# A minibinder against a Ligilactobacillus metal-dependent hydrolase

The target is a metal-dependent hydrolase from Ligilactobacillus, possibly one domain of a larger protein. Its site combines the edge of the C-terminal strand, a neighbouring hydrophobic surface and several loops.

Target sequence: MGDTEELAKKSGATIVTEMDMANDYAQKGFKVEGPNYGGTVHFDWGDVKIIPAWHTTANVPLGMATGLALTIEGKLIYIAGDTGLFSDMKLVGRKQQIDLAFLPIGDYYTMGPDDAAYAALLIDAKKVIPYHFNTFPPIKQDVNDFWKDVPENMKFTAEIDRPFEL

Starting binder, 69 residues: MTVAEWLRSAADGPPRVLIQLRELPPIVIPDDDEEIVIPSLEITIYTARGDVIRIYVESVPIRRPRPHQ

Computed backbone of the complex, before any changes:
């Protein structure tokens, strides 16, 4: 966090997060935007909307995790965050099909592979990237348990440190 | 293709974005026979006009058994 926070202060970059975390960053002197769930911040380059995630947070006794819906260059990118499966995920793409979705598949703390494959169908994204698996035993997953239930046209394999175009 | 090469070439085409994923080192906090792990993913999005958007996907801390000694 140190280098990122220092660069954000020097560059004047804006931190966008949910309202409670944004208030914490503002007290530290950062430029922030903190809409609550369902709210949207508009920038010259696009929009960021805060989406609910069915997960607790470590830093708020009654807080909820967040996902993000990002609109940039005409693309809609859904980053689900740490979440369980929930039906209102389908609302993210109601006005525009999601171009790319990041979905957790680790199970135990989030959706597992079966629920995440259903989420991919529910949200009807053009491409999906699974994440949050295989870092330690409770969330260790065979990614093919996810892929086997995802339509071939939605499959996308992203690699760490290898940029890809959308 | 590097980000710099992409930025030079993307100015002449249709609207596009370049996305880069970086796995950040997890924060590990010892707690008795367990440890608390905070994994992190950085998603960077570049536009052809030079915008840079960074998204940090920070998971809720996860408690796991510490390695045996």
């Amino acid at each position: 966090m140190g280098d990122t926070e220092e660069l954000a202060k020097k560059s004047g970059a804006t931190i966008v997060t949910e309202m409670d975390m944004a208030n914490d960053y503002a007290q530290k002197g950062f430029k922030v935007e903190g809409p609550n769930y369902g709210g949207t911040v508009h920038f010259d380059w696009g929009d960021v909307k805060i989406i609910p995630a069915w997960h607790t947070t470590a830093n708020v006794p009654l807080g909820m995790a967040t996902g993000l819906a990002l609109t940039i260059e005409g693309k809609l990118i859904y980053i689900a965050g740490d979440t369980g499966l929930f039906s209102d995920m389908k609302l993210v793409g109601r006005k525009q099909q999601i171009d790319l979705a990041f979905l957790p598949i680790g199970d135990y703390y989030t959706m597992g592979p079966d629920d995440a494959a259903y989420a991919a169908l529910l949200i009807d994204a053009k491409k999906v990237i699974p994440y949050h698996f295989n870092t330690f035993p409770p969330i260790k997953q065979d990614v093919n348990d996810f892929w086997k239930d995802v339509p071939e046209n939605m499959k996308f394999t992203a690699e760490i440190d290898r940029p890809f175009e959308l | 293709m590097t980000v710099a090469e992409w930025l030079r070439s993307a100015a002449d085409g249709p609207p596009r974005v370049l996305i880069q994923l970086r796995e950040l080192p997890p924060i590990v906090i010892p707690d008795d026979d367990e440890e608390i792990v905070i994994p992190s993913l950085e998603i960077t999005i570049y536009t052809a006009r030079g915008d840079v958007i960074r998204i940090y996907v920070e998971s809720v801390p996860i408690r796991r058994p510490r390695p045996h000694q």

All structures and outcomes here come from computer prediction, not from experiment.

At the start, binder Val17, Ile19 and Leu21 form backbone hydrogen bonds with target Leu166, Phe164 and Asp161, respectively. Each design is built on and compared with the best one so far, called the baseline. Changes always refer to the binder.

## The binder's loops

Design 1 combines Ala48→Pro and Val60→Pro, both in loops. Ala48 has no lasting contact with the target, while Val60 rests against target His55 and makes a backbone hydrogen bond to target Asp82.

The pair is predicted to stabilize the complex and enters the baseline. Pro48 meets target Glu73, and Pro60 lies against target Asp82 and Tyr109. Binder Asp51 also loses its close approach to the similarly charged target Glu73. Stiffer loops, new packing or reduced repulsion could each contribute, and neither proline can be credited alone.

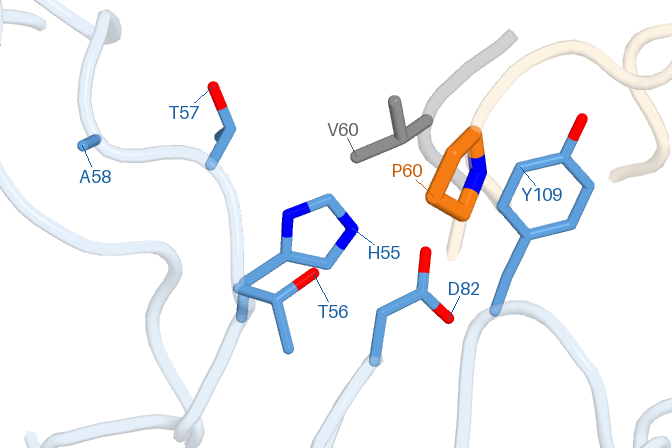
Val60→Pro, with the old side chain gray, the new one orange and target residues, including His55, Asp82 and Tyr109, blue. These views use one predicted model apiece and draw its polar contacts as dashes; the discussion ignores those that don't recur across predictions.

## The strands along the hydrophobic surface

Design 2 makes two strand changes, Glu23→Arg and Ile53→Trp. Glu23 lies against target Ile160, and Ile53 against target Trp45 and Ile72.

This design is expected to be a weaker binder and is set aside. Arg23 only grazes Ile160, whereas Trp53 keeps the old partners and reaches target Val48. Poorer packing at position 23 or an awkward fit of the bulky indole may be responsible, but this comparison cannot separate them.

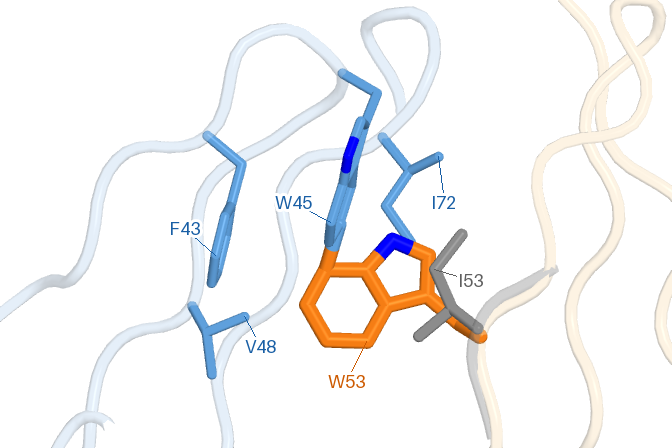
Ile53→Trp beside target Phe43, Trp45, Val48 and Ile72.

Design 3 introduces Ile53→Glu alone, placing a carboxylate where the isoleucine touches target Trp45 and Ile72.

The predicted effect is negative, so Ile53 stays. Glu53 contacts Trp45 and hydrogen-bonds to it but no longer reaches Ile72. Stripping water from a charge on this nonpolar patch probably costs more than is recovered, even with a new salt bridge between binder Arg49 and target Glu73.

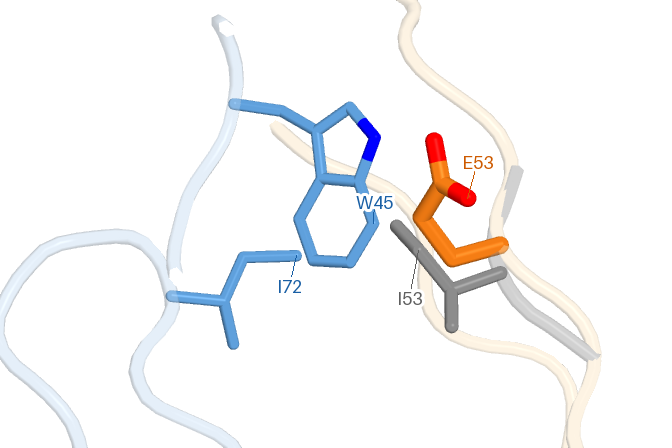
Ile53→Glu with target Trp45 and Ile72.

Design 4, Tyr56→Phe, removes the hydroxyl from a ring farther along the same strand that leans on target Leu7.

The change is predicted to be neutral and is not kept. Phe56 still touches Leu7, suggesting that the ring is sufficient for this contact.

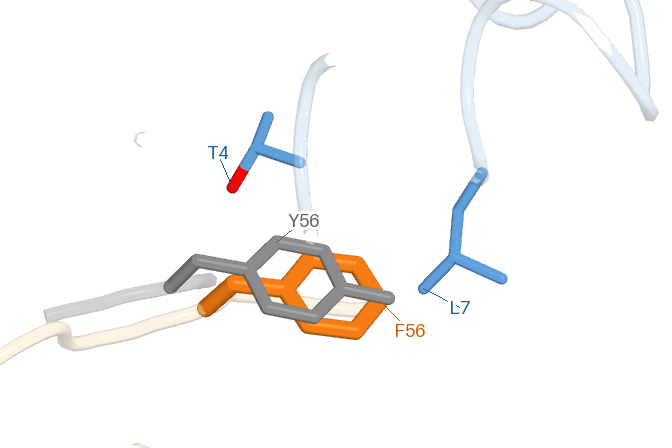
Tyr56→Phe near target Thr4 and Leu7.

Design 5 shortens the next residue with Val57→Ala. The valine sits against target Tyr131.

Predicted binding is essentially unchanged, and the baseline retains Val57. Alanine also reaches Tyr131, so the valine's extra methyl groups appear to add little.

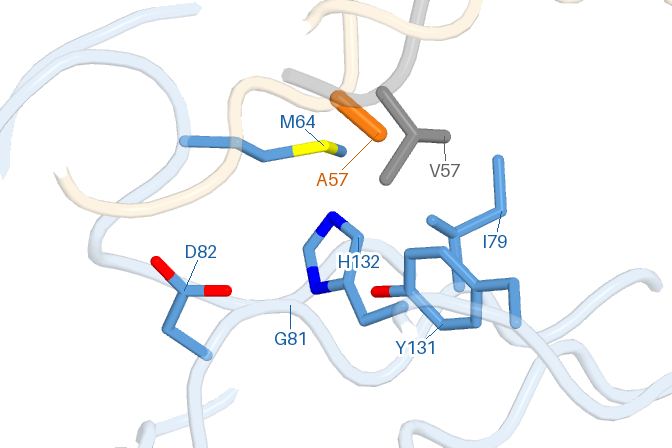
Val57→Ala among target residues including Ile79, Asp82, Tyr131 and His132.

## Near the target's N-terminal helix and His132 loop

Design 6 carries Ser40→Arg, at a strand position where serine makes no persistent target contact.

The change is predicted to boost binding, and Arg40 joins the baseline. The arginine has no consistent partner in this model either, although binder Arg64 gains contact with target Phe136. The contacts at position 40 do not explain the result.

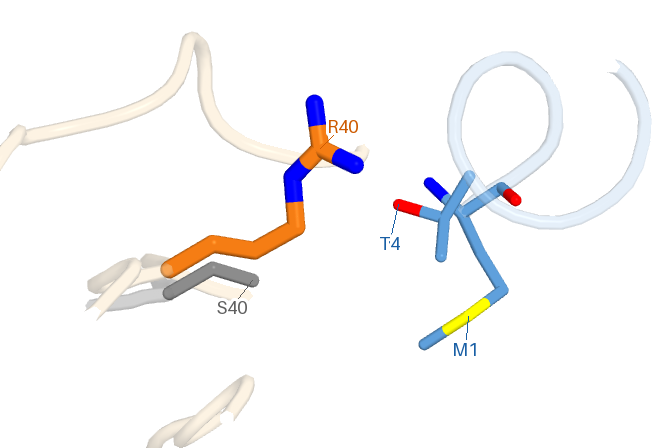
Ser40→Arg with target Met1 and Thr4.

Design 7 makes Val57→Asp, replacing the nonpolar group against target Tyr131 with a short acidic one.

It is expected to be a stronger binder and becomes the baseline. Asp57 lies against target His132 and hydrogen-bonds to it. Binder Glu58 adds a backbone hydrogen bond to the same histidine, and binder Pro60 now touches target His132 and Ile139. A well-placed hydrogen-bond acceptor seems to seat this whole segment against the target's loops.

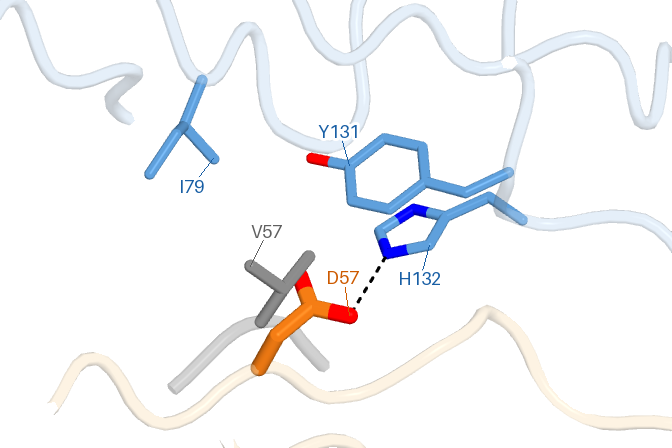
Val57→Asp beside target Ile79, Tyr131 and His132.

Design 8 tests Arg40→Ala. In the current baseline, Arg40 touches target Asp3 in the N-terminal helix and forms a salt bridge with it.

The change is predicted to destabilize the complex and is dropped. Ala40 finds no regular partner, the binder shifts on the target, and binder Arg63 loses its backbone hydrogen bond with target Pro137. Arginine outranks both serine and alanine here, plausibly through attraction to the acidic helix, although the salt bridge itself is absent in design 6.

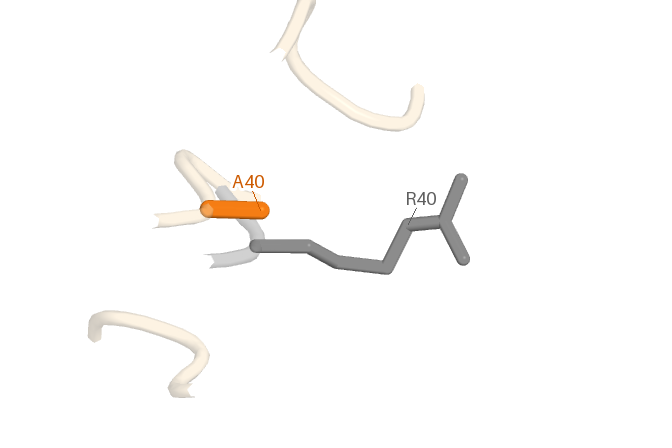
Arg40→Ala, with the old binder overlaid on the new pose and no target residue near enough to draw.

## The target's edge strand and loop cluster

Design 9 places Gln20→Val in the binder strand that pairs with the target's edge. Gln20 rests on target Pro163.

The predicted effect is negligible, and Gln20 remains. Val20 preserves the Pro163 contact and adds target Asp161. Valine generally suits strands, but this position apparently accepts either side chain.

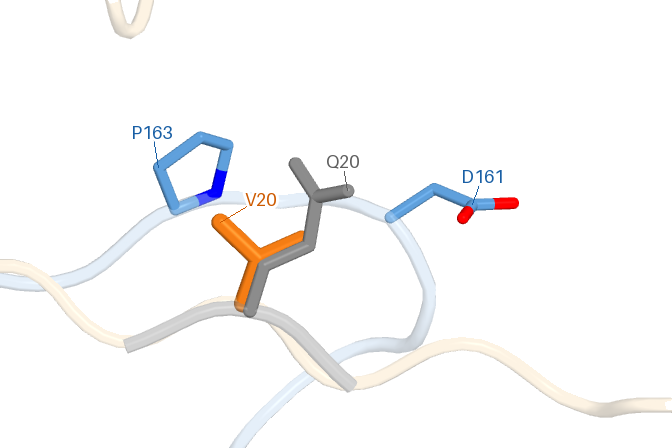
Gln20→Val next to target Asp161 and Pro163.

Design 10, Asp57→Ala, removes the carboxylate that contacts and hydrogen-bonds to target His132.

This is predicted to diminish binding, so Asp57 stays. Ala57 only brushes target Tyr131 and His132. Binder Glu58 loses its bond to His132, and binder Pro60 parts from target His132 and Ile139. A new hydrogen bond from binder Ser59 to the histidine does not compensate. Since alanine and valine perform alike in design 5, aspartate's advantage probably comes from its polar chemistry more than its size.

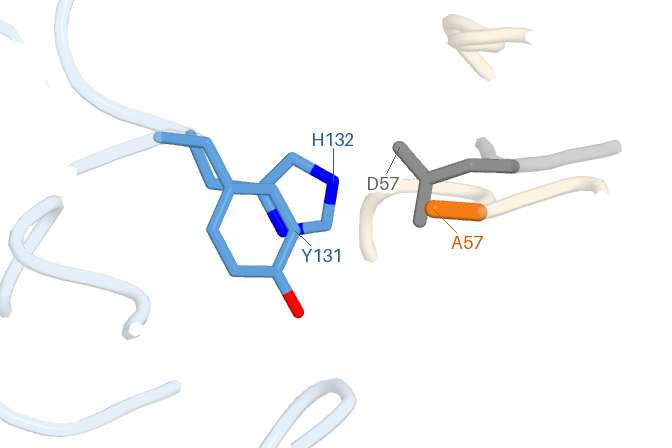
Asp57→Ala with target Tyr131 and His132.

Design 11 introduces Pro60→Asn in the loop, where proline nestles among target Asp82, Tyr109, His132 and Ile139.

The change is predicted to be deleterious and is not adopted. Asn60 keeps Tyr109, hydrogen-bonds to target His55 and makes a backbone hydrogen bond to Asp82, but it gives up His132 and Ile139. Binder Glu58, Pro61 and Ile62 also lose contacts. The proline ring likely supplies shape and rigidity that the added hydrogen bonds cannot replace.

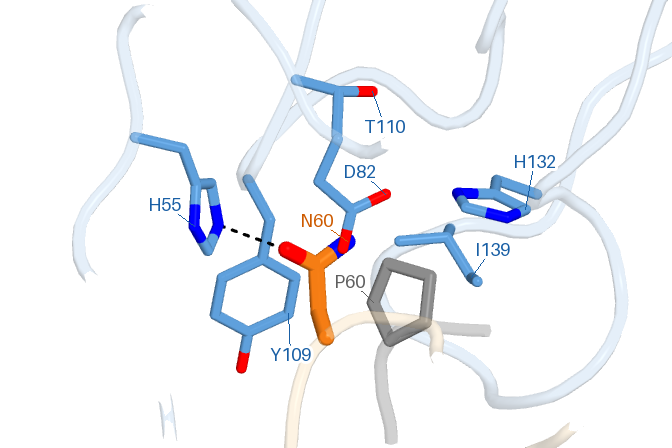
Pro60→Asn among target residues including His55, Asp82, Tyr109, His132 and Ile139.

Design 12 pairs Arg22→Glu with Glu23→Val in the binder's first strand. Arg22 makes only glancing contact with target Ile160 and Asp161, while Glu23 lies against Ile160.

The predicted effect is negative, and neither change is kept. Val23 maintains the Ile160 contact, but Glu22 brings a negative charge close to Asp161. Farther away, binder Glu58 and Pro60 lose their hold on target His132. Charge repulsion is a reasonable explanation, though the valine may share responsibility.

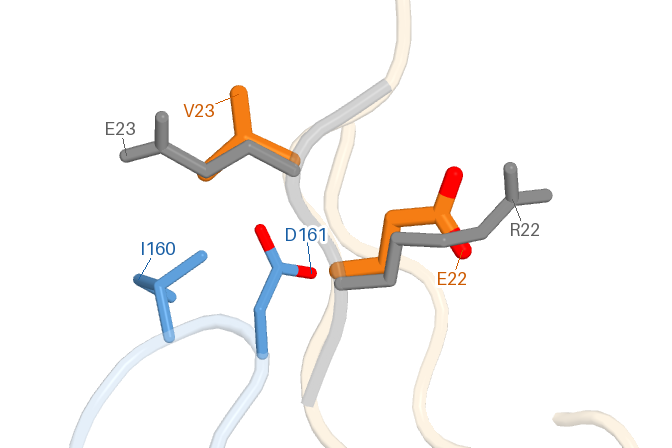
Arg22→Glu and Glu23→Val beside target Ile160 and Asp161.

## Along the target's C-terminal segment

Design 13 exchanges one basic loop residue for another with Arg16→Lys. Arg16 lies along target Glu165 and forms a salt bridge with it.

The exchange is predicted to be neutral, leaving the baseline as it is. Lys16 reproduces both interactions, so the guanidinium group seems to offer no special advantage.

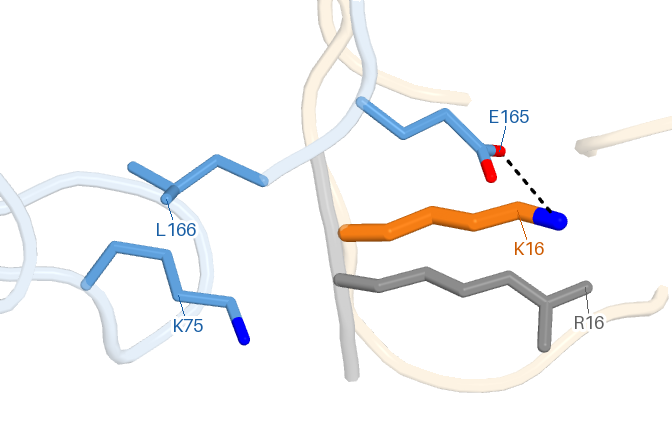
Arg16→Lys near target Lys75, Glu165 and Leu166.

Design 14 lengthens a strand side chain with Val17→Leu. Val17 touches target Ile72, Glu73 and Leu166 and pairs with the Leu166 backbone.

Binding is expected to stay about the same, and Val17 is retained. Leu17 keeps these interactions and reaches target Lys75, while binder Thr47 and Ile53 lose contact with target Ile72. The larger residue may simply redistribute the packing.

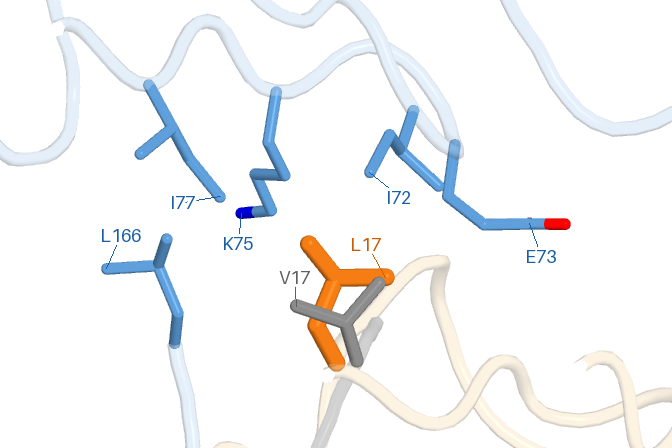
Val17→Leu among target Ile72, Glu73, Lys75, Ile77 and Leu166.

Design 15 combines Arg16→His and Tyr56→Phe. Arg16 is salt-bridged to target Glu165, and Tyr56 now rests on target Thr4 and Leu7.

Together they are predicted to have little effect, and neither is carried forward. His16 touches Glu165 without a salt bridge, and Phe56 makes only faint contact with target Met21. Binder Trp6 and Leu18 gain packing against Glu165. Either the lost interactions contribute little or the new ones offset them.

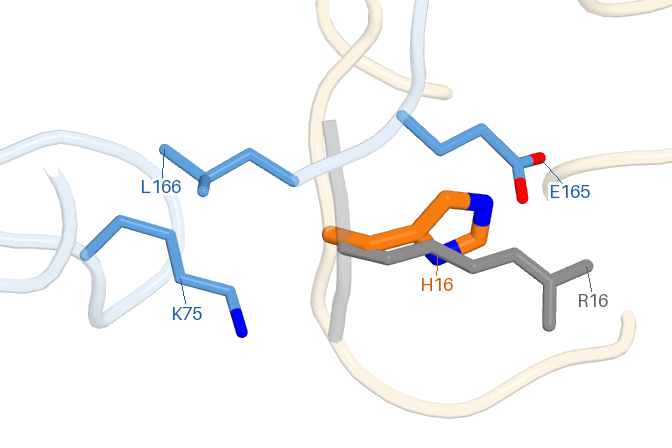
Arg16→His with target Lys75, Glu165 and Leu166.

Design 16 makes Glu23→Arg on its own, reversing the charge of the strand residue that lies against target Ile160.

The change is predicted to diminish binding, and Glu23 stays. Arg23 still touches Ile160, but the binder settles into a different position. Binder Glu58, Pro60 and Pro61 lose contacts with target His132, Ile139 and Tyr109, respectively. The cost seems to arise from this wider rearrangement, and Arg23 may therefore also contribute to the outcome of design 2.

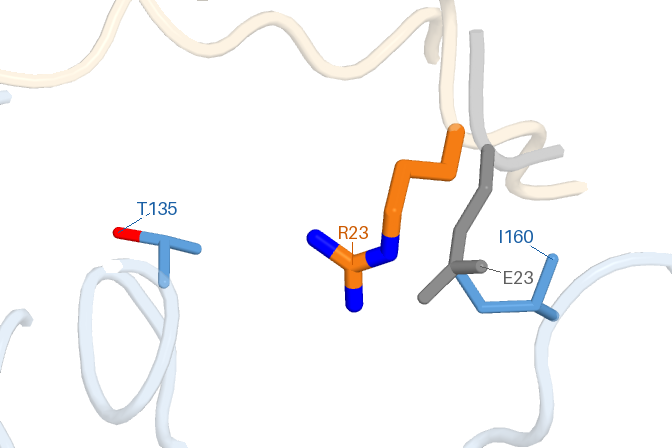
Glu23→Arg near target Thr135 and Ile160.

## The whole interface

The best binder in the predictions is design 7, which carries Ser40→Arg, Ala48→Pro, Val57→Asp and Val60→Pro. It is expected to be a far stronger binder than the start, and its interface is modelled with confidence.

Final sequence: MTVAEWLRSAADGPPRVLIQLRELPPIVIPDDDEEIVIPRLEITIYTPRGDVIRIYDESPPIRRPRPHQ

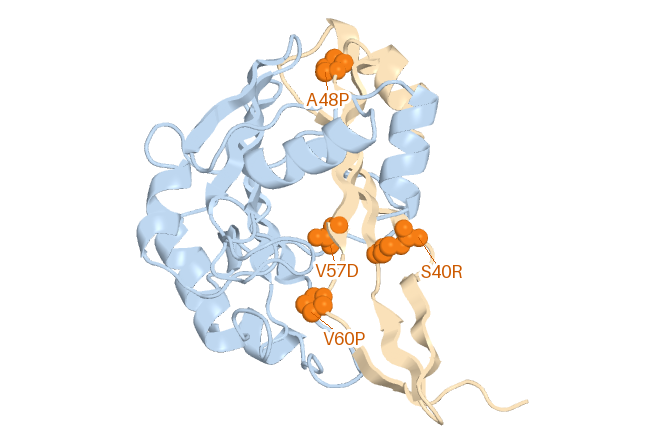
The final complex, with the target pale blue, the binder pale orange and side chains that differ from the start shown as orange spheres.

The predictions favor a binder that pairs a strand with the target's C-terminal edge through the backbone of positions 17, 19 and 21. Beside it, binder isoleucines 43, 45, 53 and 55 cover the nonpolar surface formed by target Trp45, Ile72, Ile79 and Phe102, although only position 53 among them is varied here.

At the target's loops, the models prefer aspartate at binder position 57 to hydrogen-bond with target His132, and proline at 60 to fit against target Tyr109, His132 and Ile139. They also favor arginine at binder position 40, within reach of target Asp3. Binder Pro48 is compatible with this arrangement, but its separate contribution is unknown. Binder positions 16, 17, 20 and 56 tolerate the alternatives tried without a predicted gain.

The predictions argue against a carboxylate at binder position 53, alanine at 40 or 57, asparagine at 60 and arginine at 23. Tryptophan at 53 and an acid at 22, close to target Asp161, also warrant caution, though each is seen only alongside another change.